The target is a bacterial HEPN domain-containing protein.

Target sequence: MNERDATVRRWLAKAENDLLNIRNNLHAPRVPWDTVCFHAQQAAEKYLKAFLVAQDVPPPRSHDCIALLALCTGHAPKLAALEAACRRLTYFGTASRYPDDLYEPDEEDGRNAFGASLEVQQAILASLKFI

Starting minibinder sequence: DEAARLYRELNEALMEPEPDEEEERRLFRALAEVADPDDFEAVVSLLRIFVDDEEFLRELEEIYRERTQ

Structure prediction before any mutation:
């Protein structure tokens, strides 16, 4: 396994850990929906970065899924379909970072964020295998 | 598109705090019957994360292999 492929797999493993974290949180007596939103955004960010590495593009030090997606669509235009998912993830990821925000994510927010991260996972993994 | 519908159903099932394990496994099997090679890797990844059952993974891989030969 070459260095690029090893780096891609490390990003994927980290994204998978974020999804596993969400699963574990769904089983908590009180589901921390802000944390679910956070890990959904983190998973998507890491999937997008894994794709960039696979294209020999150094991933920027950005948490902005919209900006990362724009770079990805330059290499795989069909990924533009993820724009709405990345907008949702950027909103929820930002909202959950600062405890003094007035808005607290609820179950609907968490489910929407988690669903968006699964859309990203599906599209990115499909694109990696057959480029 | 049947694969797209099954993915949406699977995603909704995985998002439930009170999971229906039988329904999840049904959807994973259904996806193994229809998924293209591009999509099957994503199905396997989700199975490893959310079910983590090696015997079930081998079952899905067998369904997929038989269909794609």
């Amino acid at each position: 396994m070459n260095e690029r492929d090893a780096t891609v797999r490390r990003w994927l493993a980290k994204a998978e850990n974020d999804l596993l974290n969400i699963r574990n949180n769904l089983h908590a007596p009180r589901v921390p929906w802000d944390t679910v939103c956070f890990h959904a955004q983190q998973a998507a960010e890491k999937y997008l970065k894994a794709f960039l590495v696979a294209q020999d593009v150094p991933p920027p030090r950005s948490h902005d899924c919209i900006a990362l997606l724009a770079l990805c669509t330059g290499h795989a235009p069909k990924l533009a379909a993820l724009e709405a998912a990345c907008r949702r993830l950027t909103y929820f990821g930002t909202a959950s970072r600062y405890p003094d925000d007035l808005y607290e994510p609820d179950e609907e927010d968490g489910r929407n964020a988690f669903g968006a991260s699964l859309e990203v996972q599906q599209a990115i993994l499909a694109s990696l295998k057959f480029i | 598109d049947e694969a797209a519908r099954l993915y949406r159903e699977l995603n909704e099932a995985l998002m439930e705090p009170e999971p229906d394990e039988e329904e999840e496994r049904r959807l994973f099997r259904a996806l193994a019957e229809v998924a293209d090679p591009d999509d099957f890797e994503a199905v396997v990844s989700l199975l490893r994360i959310f079910v983590d059952d090696e015997e079930f993974l081998r079952e899905l891989e067998e369904i997929y292999r038989e269909r794609t030969q």

The structures and the effects on binding described here are all computed predictions, not measurements.

## Mutant 1: P17R and A42R

Binder P17, in the loop after helix 1, grazes target L26, W33 and R111. Binder A42, in helix 3, rests against target L125 and makes a backbone hydrogen bond to Q121. With arginine at both positions, predicted binding is much weaker, and the mutant cannot be placed reliably on the target. Crowding at 42 or repulsion from target R111 could be responsible.

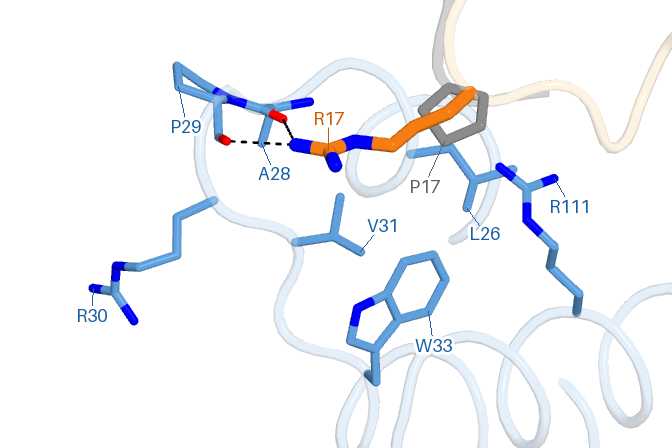
P17R near target L26, V31, W33 and R111, with the old side chain gray, the new one orange and target residues blue. Throughout, dashed lines are the polar contacts of just the one model drawn; the text counts only contacts that most of the models share.

## Mutant 2: M15F and S45A

Binder M15, in helix 1, lies against target R111, F114 and G115, and its backbone hydrogen-bonds to R111. Binder S45, in helix 3, hydrogen-bonds to target E16. The pair is predicted to be very damaging and leaves the binding mode uncertain. Alanine has no hydroxyl to offer target E16, and a rigid ring may not fit at 15, but the two effects cannot be separated.

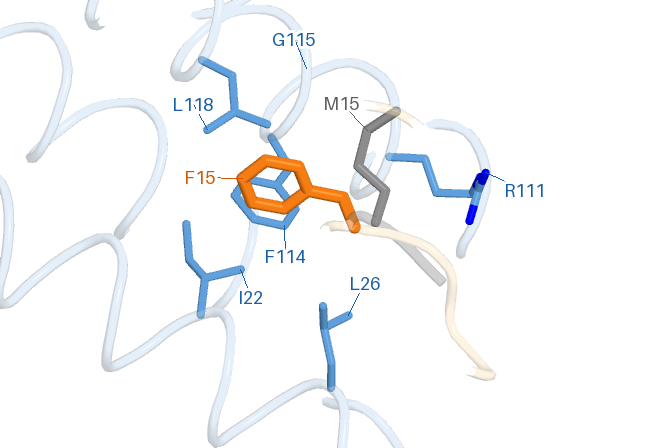
M15F laid onto the earlier design's pose, near target L26, R111, F114 and G115.

## Mutant 3: F50G

The ring of binder F50, in helix 3, sits against target R23 and F114. Glycine makes predicted binding far weaker, with no dependable model of the complex. The ring probably supplies important buried surface, although glycine may also loosen the helix.

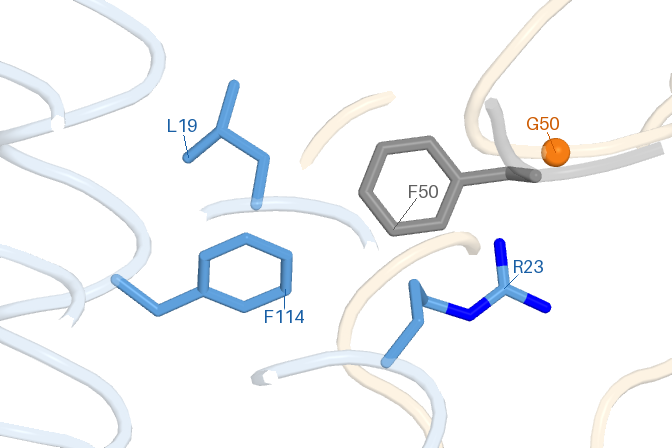
F50G beside target L19, R23 and F114.

## Mutant 4: P37I and S45Y

Binder P37, at the start of helix 3, has no consistent contact with the target, while S45 donates the hydrogen bond to target E16. Predicted binding falls sharply, and no trustworthy placement emerges. Tyrosine keeps a hydroxyl but probably holds it too far out to replace serine's. Losing the proline could also disturb the helix.

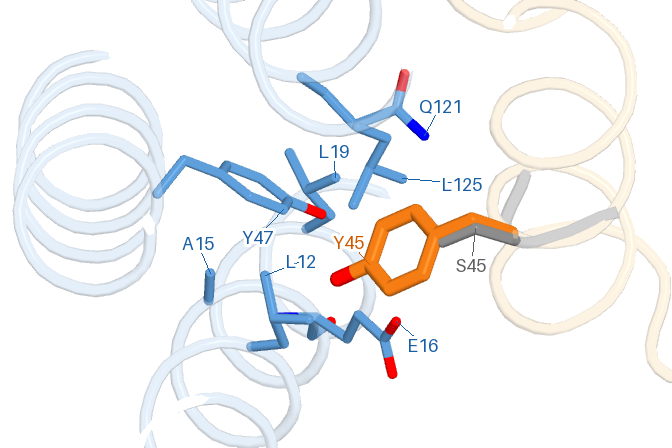
S45Y laid onto the earlier design's pose, near target E16, L19, Y47 and Q121.

## Mutant 5: D39S

Binder D39, in helix 3, only brushes target Q122 and A126. Serine here is predicted to be severely damaging, and the binder's position becomes uncertain. Such slight contacts do not explain so large a loss.

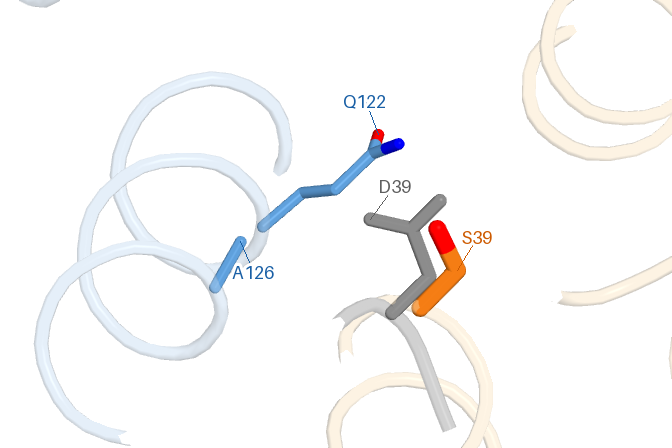
D39S beside target Q122 and A126.

## Mutant 6: L14M and A42K

Binder L14, in helix 1, lightly contacts target L26 and F114, and A42 sits close to target Q121 and L125. The mutant has much weaker predicted binding and no convincing docked arrangement. Leucine to methionine is conservative, so I suspect the long, charged lysine, though neither mutation is tested alone.

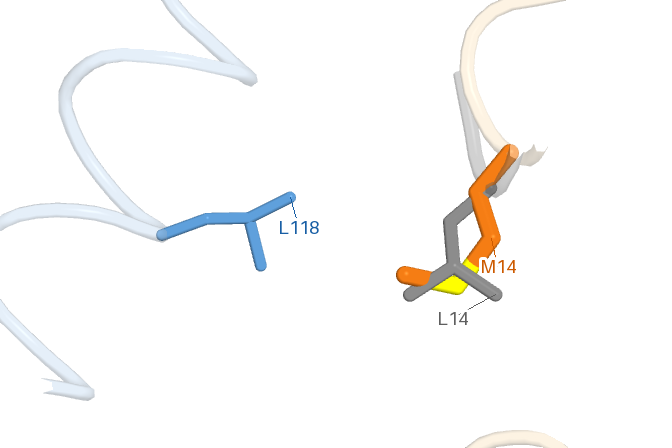
L14M laid onto the earlier design's pose, with target L118.

## Mutant 7: E16F

Binder E16, in the loop after helix 1, forms a salt bridge with target R111. Phenylalanine is predicted to be highly damaging, and the complex is no longer well defined. A ring cannot replace the charge pairing, which suggests that the salt bridge helps hold this loop against the target.

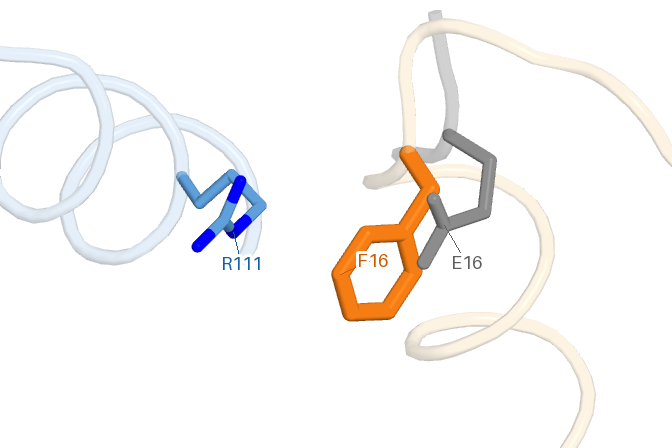
Binder mutation E16F beside target R111.

## Mutant 8: L14R and D38E

Binder L14 is at the edge of target L26 and F114, and binder D38, in helix 3, leans on target A126. Together these mutations greatly weaken predicted binding, leaving no reliable pose. Arginine brings a charge to a hydrophobic spot and may be the larger disturbance, but the longer acid at 38 could contribute.

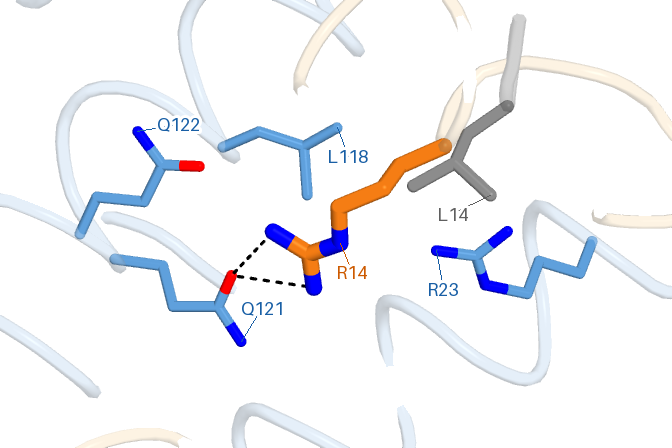
L14R with target R23, L118, Q121 and Q122.

## Mutant 9: N11S and D39E

Binder N11, in helix 1, contacts target L118, while D39 skims target Q122 and A126. The pair is predicted to be tolerated, with binding about unchanged, and the starting sequence remains the best design so far. S11 just reaches target F114 and L118, E39 makes no lasting contact, and binder M15 loses its backbone hydrogen bond to target R111. Apparently none of the lost interactions is essential here.

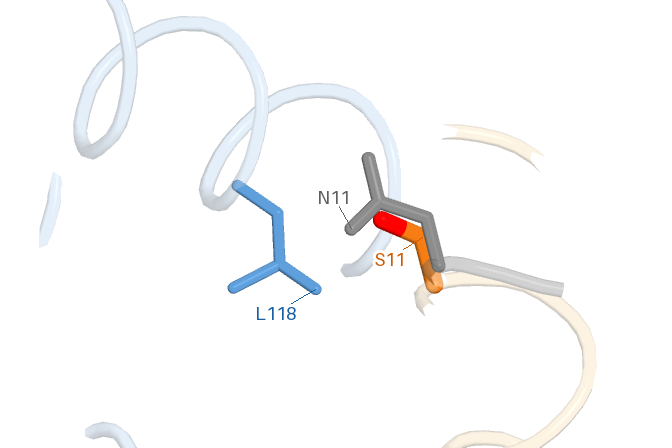
N11S beside target L118.

## Mutant 10: E18P and D39S

Binder E18, in the loop after helix 1, has no persistent target contact, and D39 has only its light ones with target Q122 and A126. Predicted binding is stronger, and both mutations are carried forward. P18 now grazes target L26, S39 makes no regular contact, and the backbone hydrogen bond from binder M15 to target R111 disappears.

Since D39S alone is predicted to be very damaging, the proline makes the difference in this background. It may stiffen the loop in a shape that suits the target, but the contacts do not explain the reversal.

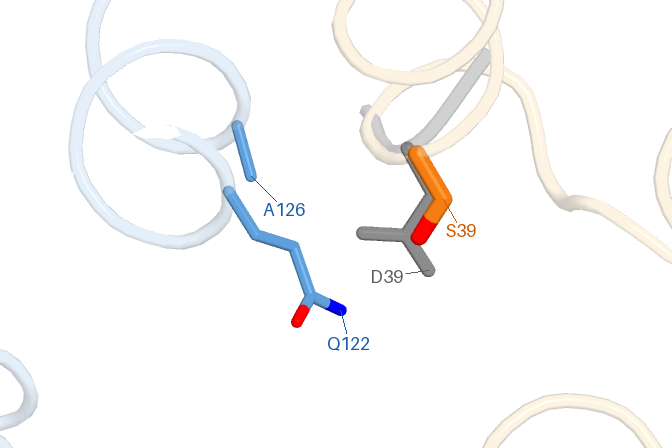
D39S, from the double mutant, beside target Q122 and A126.

## Mutant 11: M15I

In the best design so far, binder M15 lies against target R111 and F114. Isoleucine is predicted to be advantageous and is kept. I15 retains both contacts and adds target L26 and W33, while binder P17 settles against target V31. The compact, branched side chain seems to fill this largely hydrophobic patch better than flexible methionine.

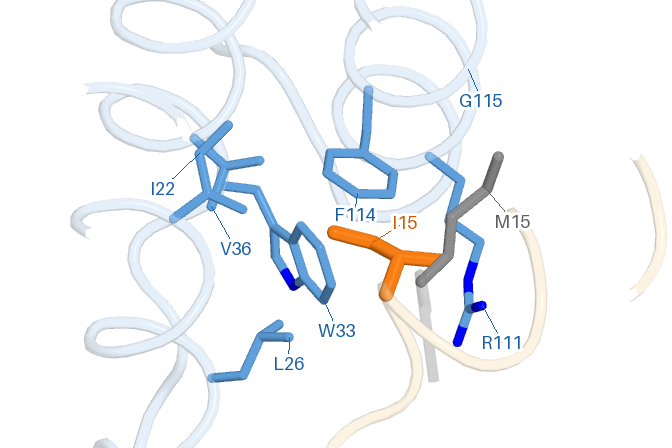
M15I among target L26, W33, R111 and F114.

## Mutant 12: E16D and L46A

Binder E16 pairs with target R111, and binder L46, in helix 3, contacts target L118 and Q121. Shortening both makes predicted binding much weaker, and the model cannot dock the mutant with confidence. Aspartate keeps the charge but may fall short of the arginine, while alanine gives up most of leucine's hydrophobic surface. Either could account for the loss.

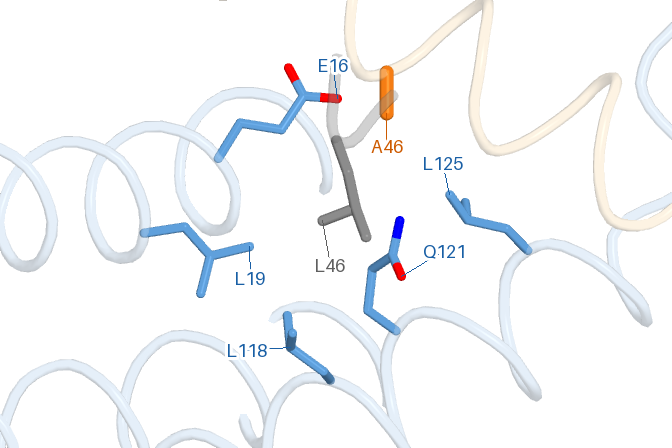
L46A laid onto the earlier design's pose, near target L118, Q121 and L125.

## Mutant 13: P19E and A42Q

Binder loop residue P19 rests on target R23 and H27. Binder A42 now nestles against target Q122 and L125, keeping its backbone hydrogen bond to Q121. This combination is predicted to be very damaging, and its placement is unresolved. Glutamine may be too large for the space at 42, and removing the proline may slacken the loop.

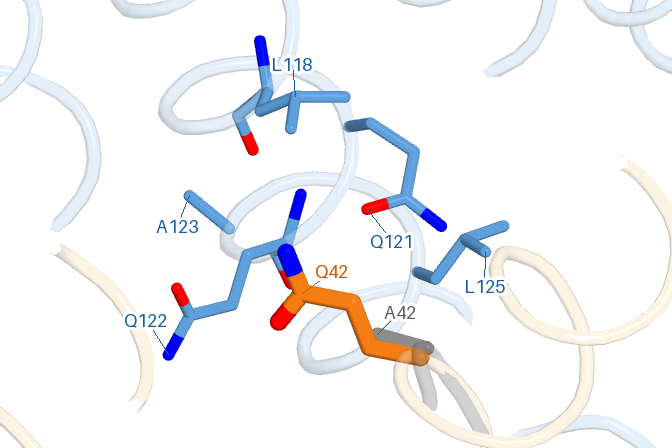
A42Q laid onto the earlier design's pose, near target Q121, Q122 and L125.

## Mutant 14: I15Y and S45Y

Binder I15 fills the patch formed by target L26, W33, R111 and F114, and S45 hydrogen-bonds to target E16. With two tyrosines, predicted binding drops steeply and no credible complex results. Both sites may be too tight for a ring, but S45Y also appears in mutant 4, so this says little about position 15 itself.

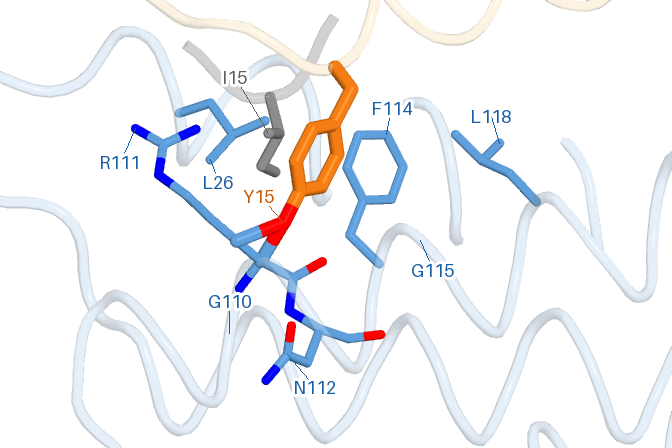
I15Y near target L26, R111, F114 and G115.

## Mutant 15: I15V and F50E

Binder I15 touches target L26, W33, R111 and F114. Binder F50 now lies against target L19, R23 and F114, with a backbone hydrogen bond to R23. Predicted binding is far weaker, and the pose is in doubt. Valine removes only one carbon, whereas glutamate replaces a hydrophobic ring with a charge. Given F50G, position 50 is the likelier cause, even with a target arginine nearby.

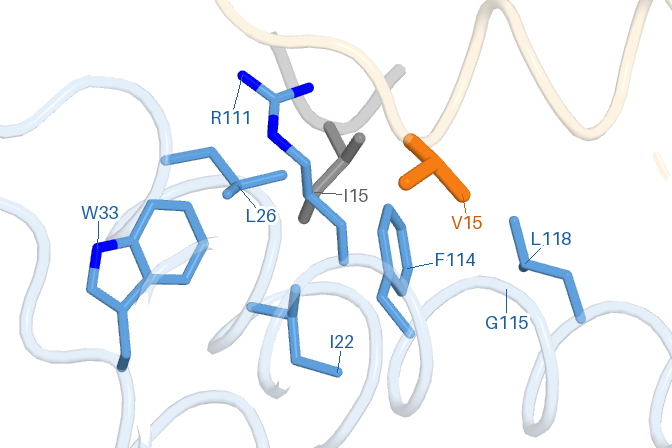
I15V among target L26, W33, R111 and F114.

## Mutant 16: N11A and E23K

Binder N11 contacts target L118, while binder E23, in helix 2, makes no sustained target contact. The mutant has stronger predicted binding and becomes the best design so far. A11 still touches target L118, and K23 stays clear of the interface. Nearby, binder Y7 gains a contact with target L118 and a hydrogen bond to Q121.

Alanine favors helices and may let helix 1 seat more closely. The charge reversal at 23 could also help, so neither mutation can take the credit alone.

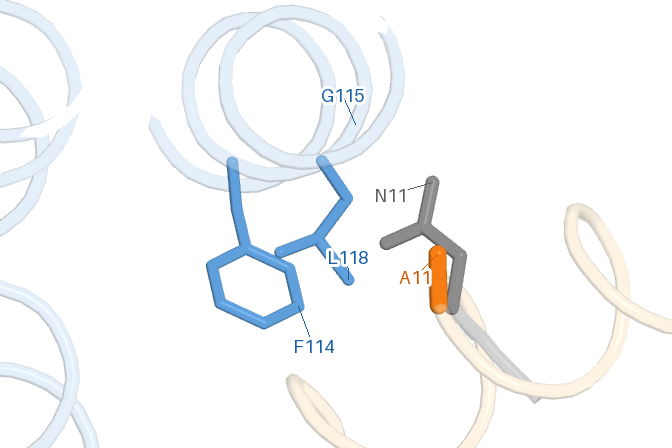
N11A near target F114, G115 and L118.

## Mutant 17: A42L and F50M

Binder A42 sits against target Q121, Q122 and L125, and F50 against target L19, R23 and F114. Although both replacements are hydrophobic, they are predicted to be strongly damaging, and the binder has no well-supported position. Shape probably matters: leucine may overfill one site, while methionine lacks the flat face that suits the other.

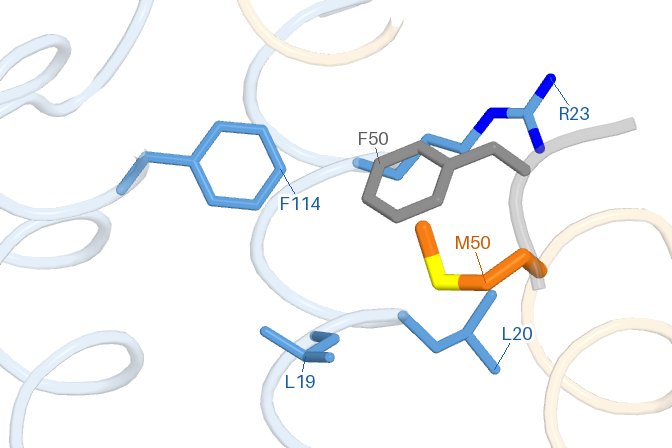
F50M beside target L19, L20, R23 and F114.

## Mutant 18: E12Y and E16W

Binder E12, in helix 1, only glances target R111, the salt-bridge partner of binder E16. Predicted binding is much weaker, and the binder shifts on the target. Y12 hydrogen-bonds to target R111 and contacts F114 and L118, while W16 spreads over target L26, W33, G110, R111 and F114. Binder Y7 leaves target L118, Q121 and Q122 for L125 and I131, and binder A4 also meets I131.

The new aromatic contacts apparently cannot make up for losing the salt bridge and displacing helix 1.

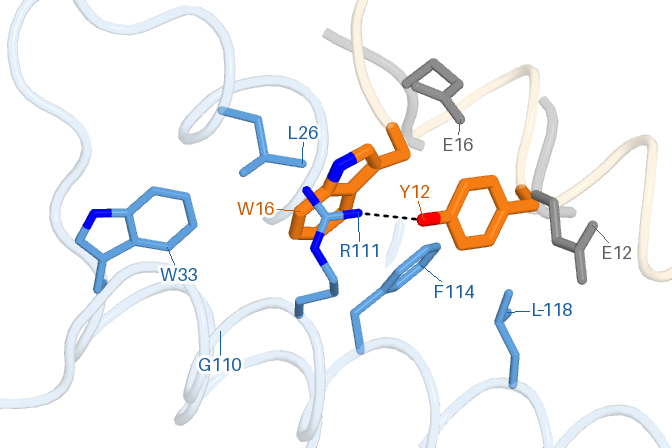
E16W and E12Y, with the old binder laid onto the new pose, near target L26, W33, R111, F114 and L118.

## The final design

The best design overall is mutant 16, which carries N11A, M15I, E18P, E23K and D39S. Its predicted binding is much stronger than that of the starting sequence, and its interface is modelled with confidence.

Final sequence: DEAARLYRELAEALIEPPPDEEKERRLFRALAEVADPDSFEAVVSLLRIFVDDEEFLRELEEIYRERTQ

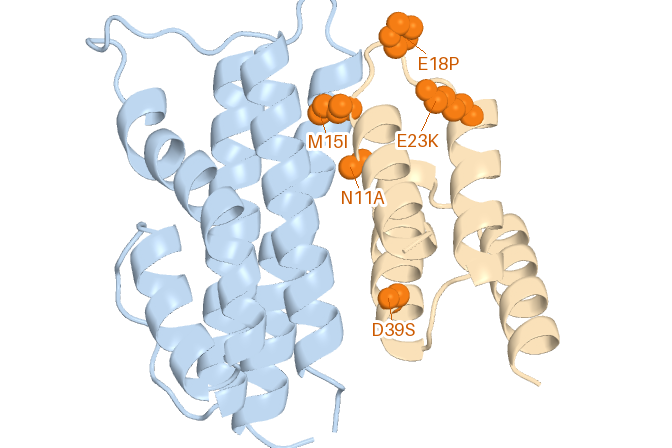
The whole final complex, with the target pale blue, the binder pale orange and the side chains that differ from the start as orange spheres.

## What this target wants from a binder

Along helix 1 and its loop, the predictions favor isoleucine at binder position 15, against target L26, W33, R111 and F114, and glutamate at 16 to pair with target R111. These two preferences are backed by single mutations. The favored loop also has prolines at 17, 18 and 19, running past target V31, W33, L26 and H27. A small residue at binder position 11 suits target L118, alongside binder Y7, which hydrogen-bonds to target Q121.

On helix 3, the predictions favor an aromatic ring at binder position 50, against target L19, R23 and F114, supported by the hydrophobic binder residues L46 and I49. They also favor a small residue at 42, close to target Q121, Q122 and L125, and serine at 45 to hydrogen-bond with target E16. The evidence at 42, 45 and 46 comes only from double mutants, and I49 is never varied.

The changes to avoid, going by the predictions, are enlarging binder position 42, putting rings at 15, 16 or 45, and giving up the salt bridge or the F50 ring. Extra contacts are no guarantee of stronger predicted binding if they move the binder, and a peripheral mutation such as D39S can fare very differently depending on the rest of the sequence.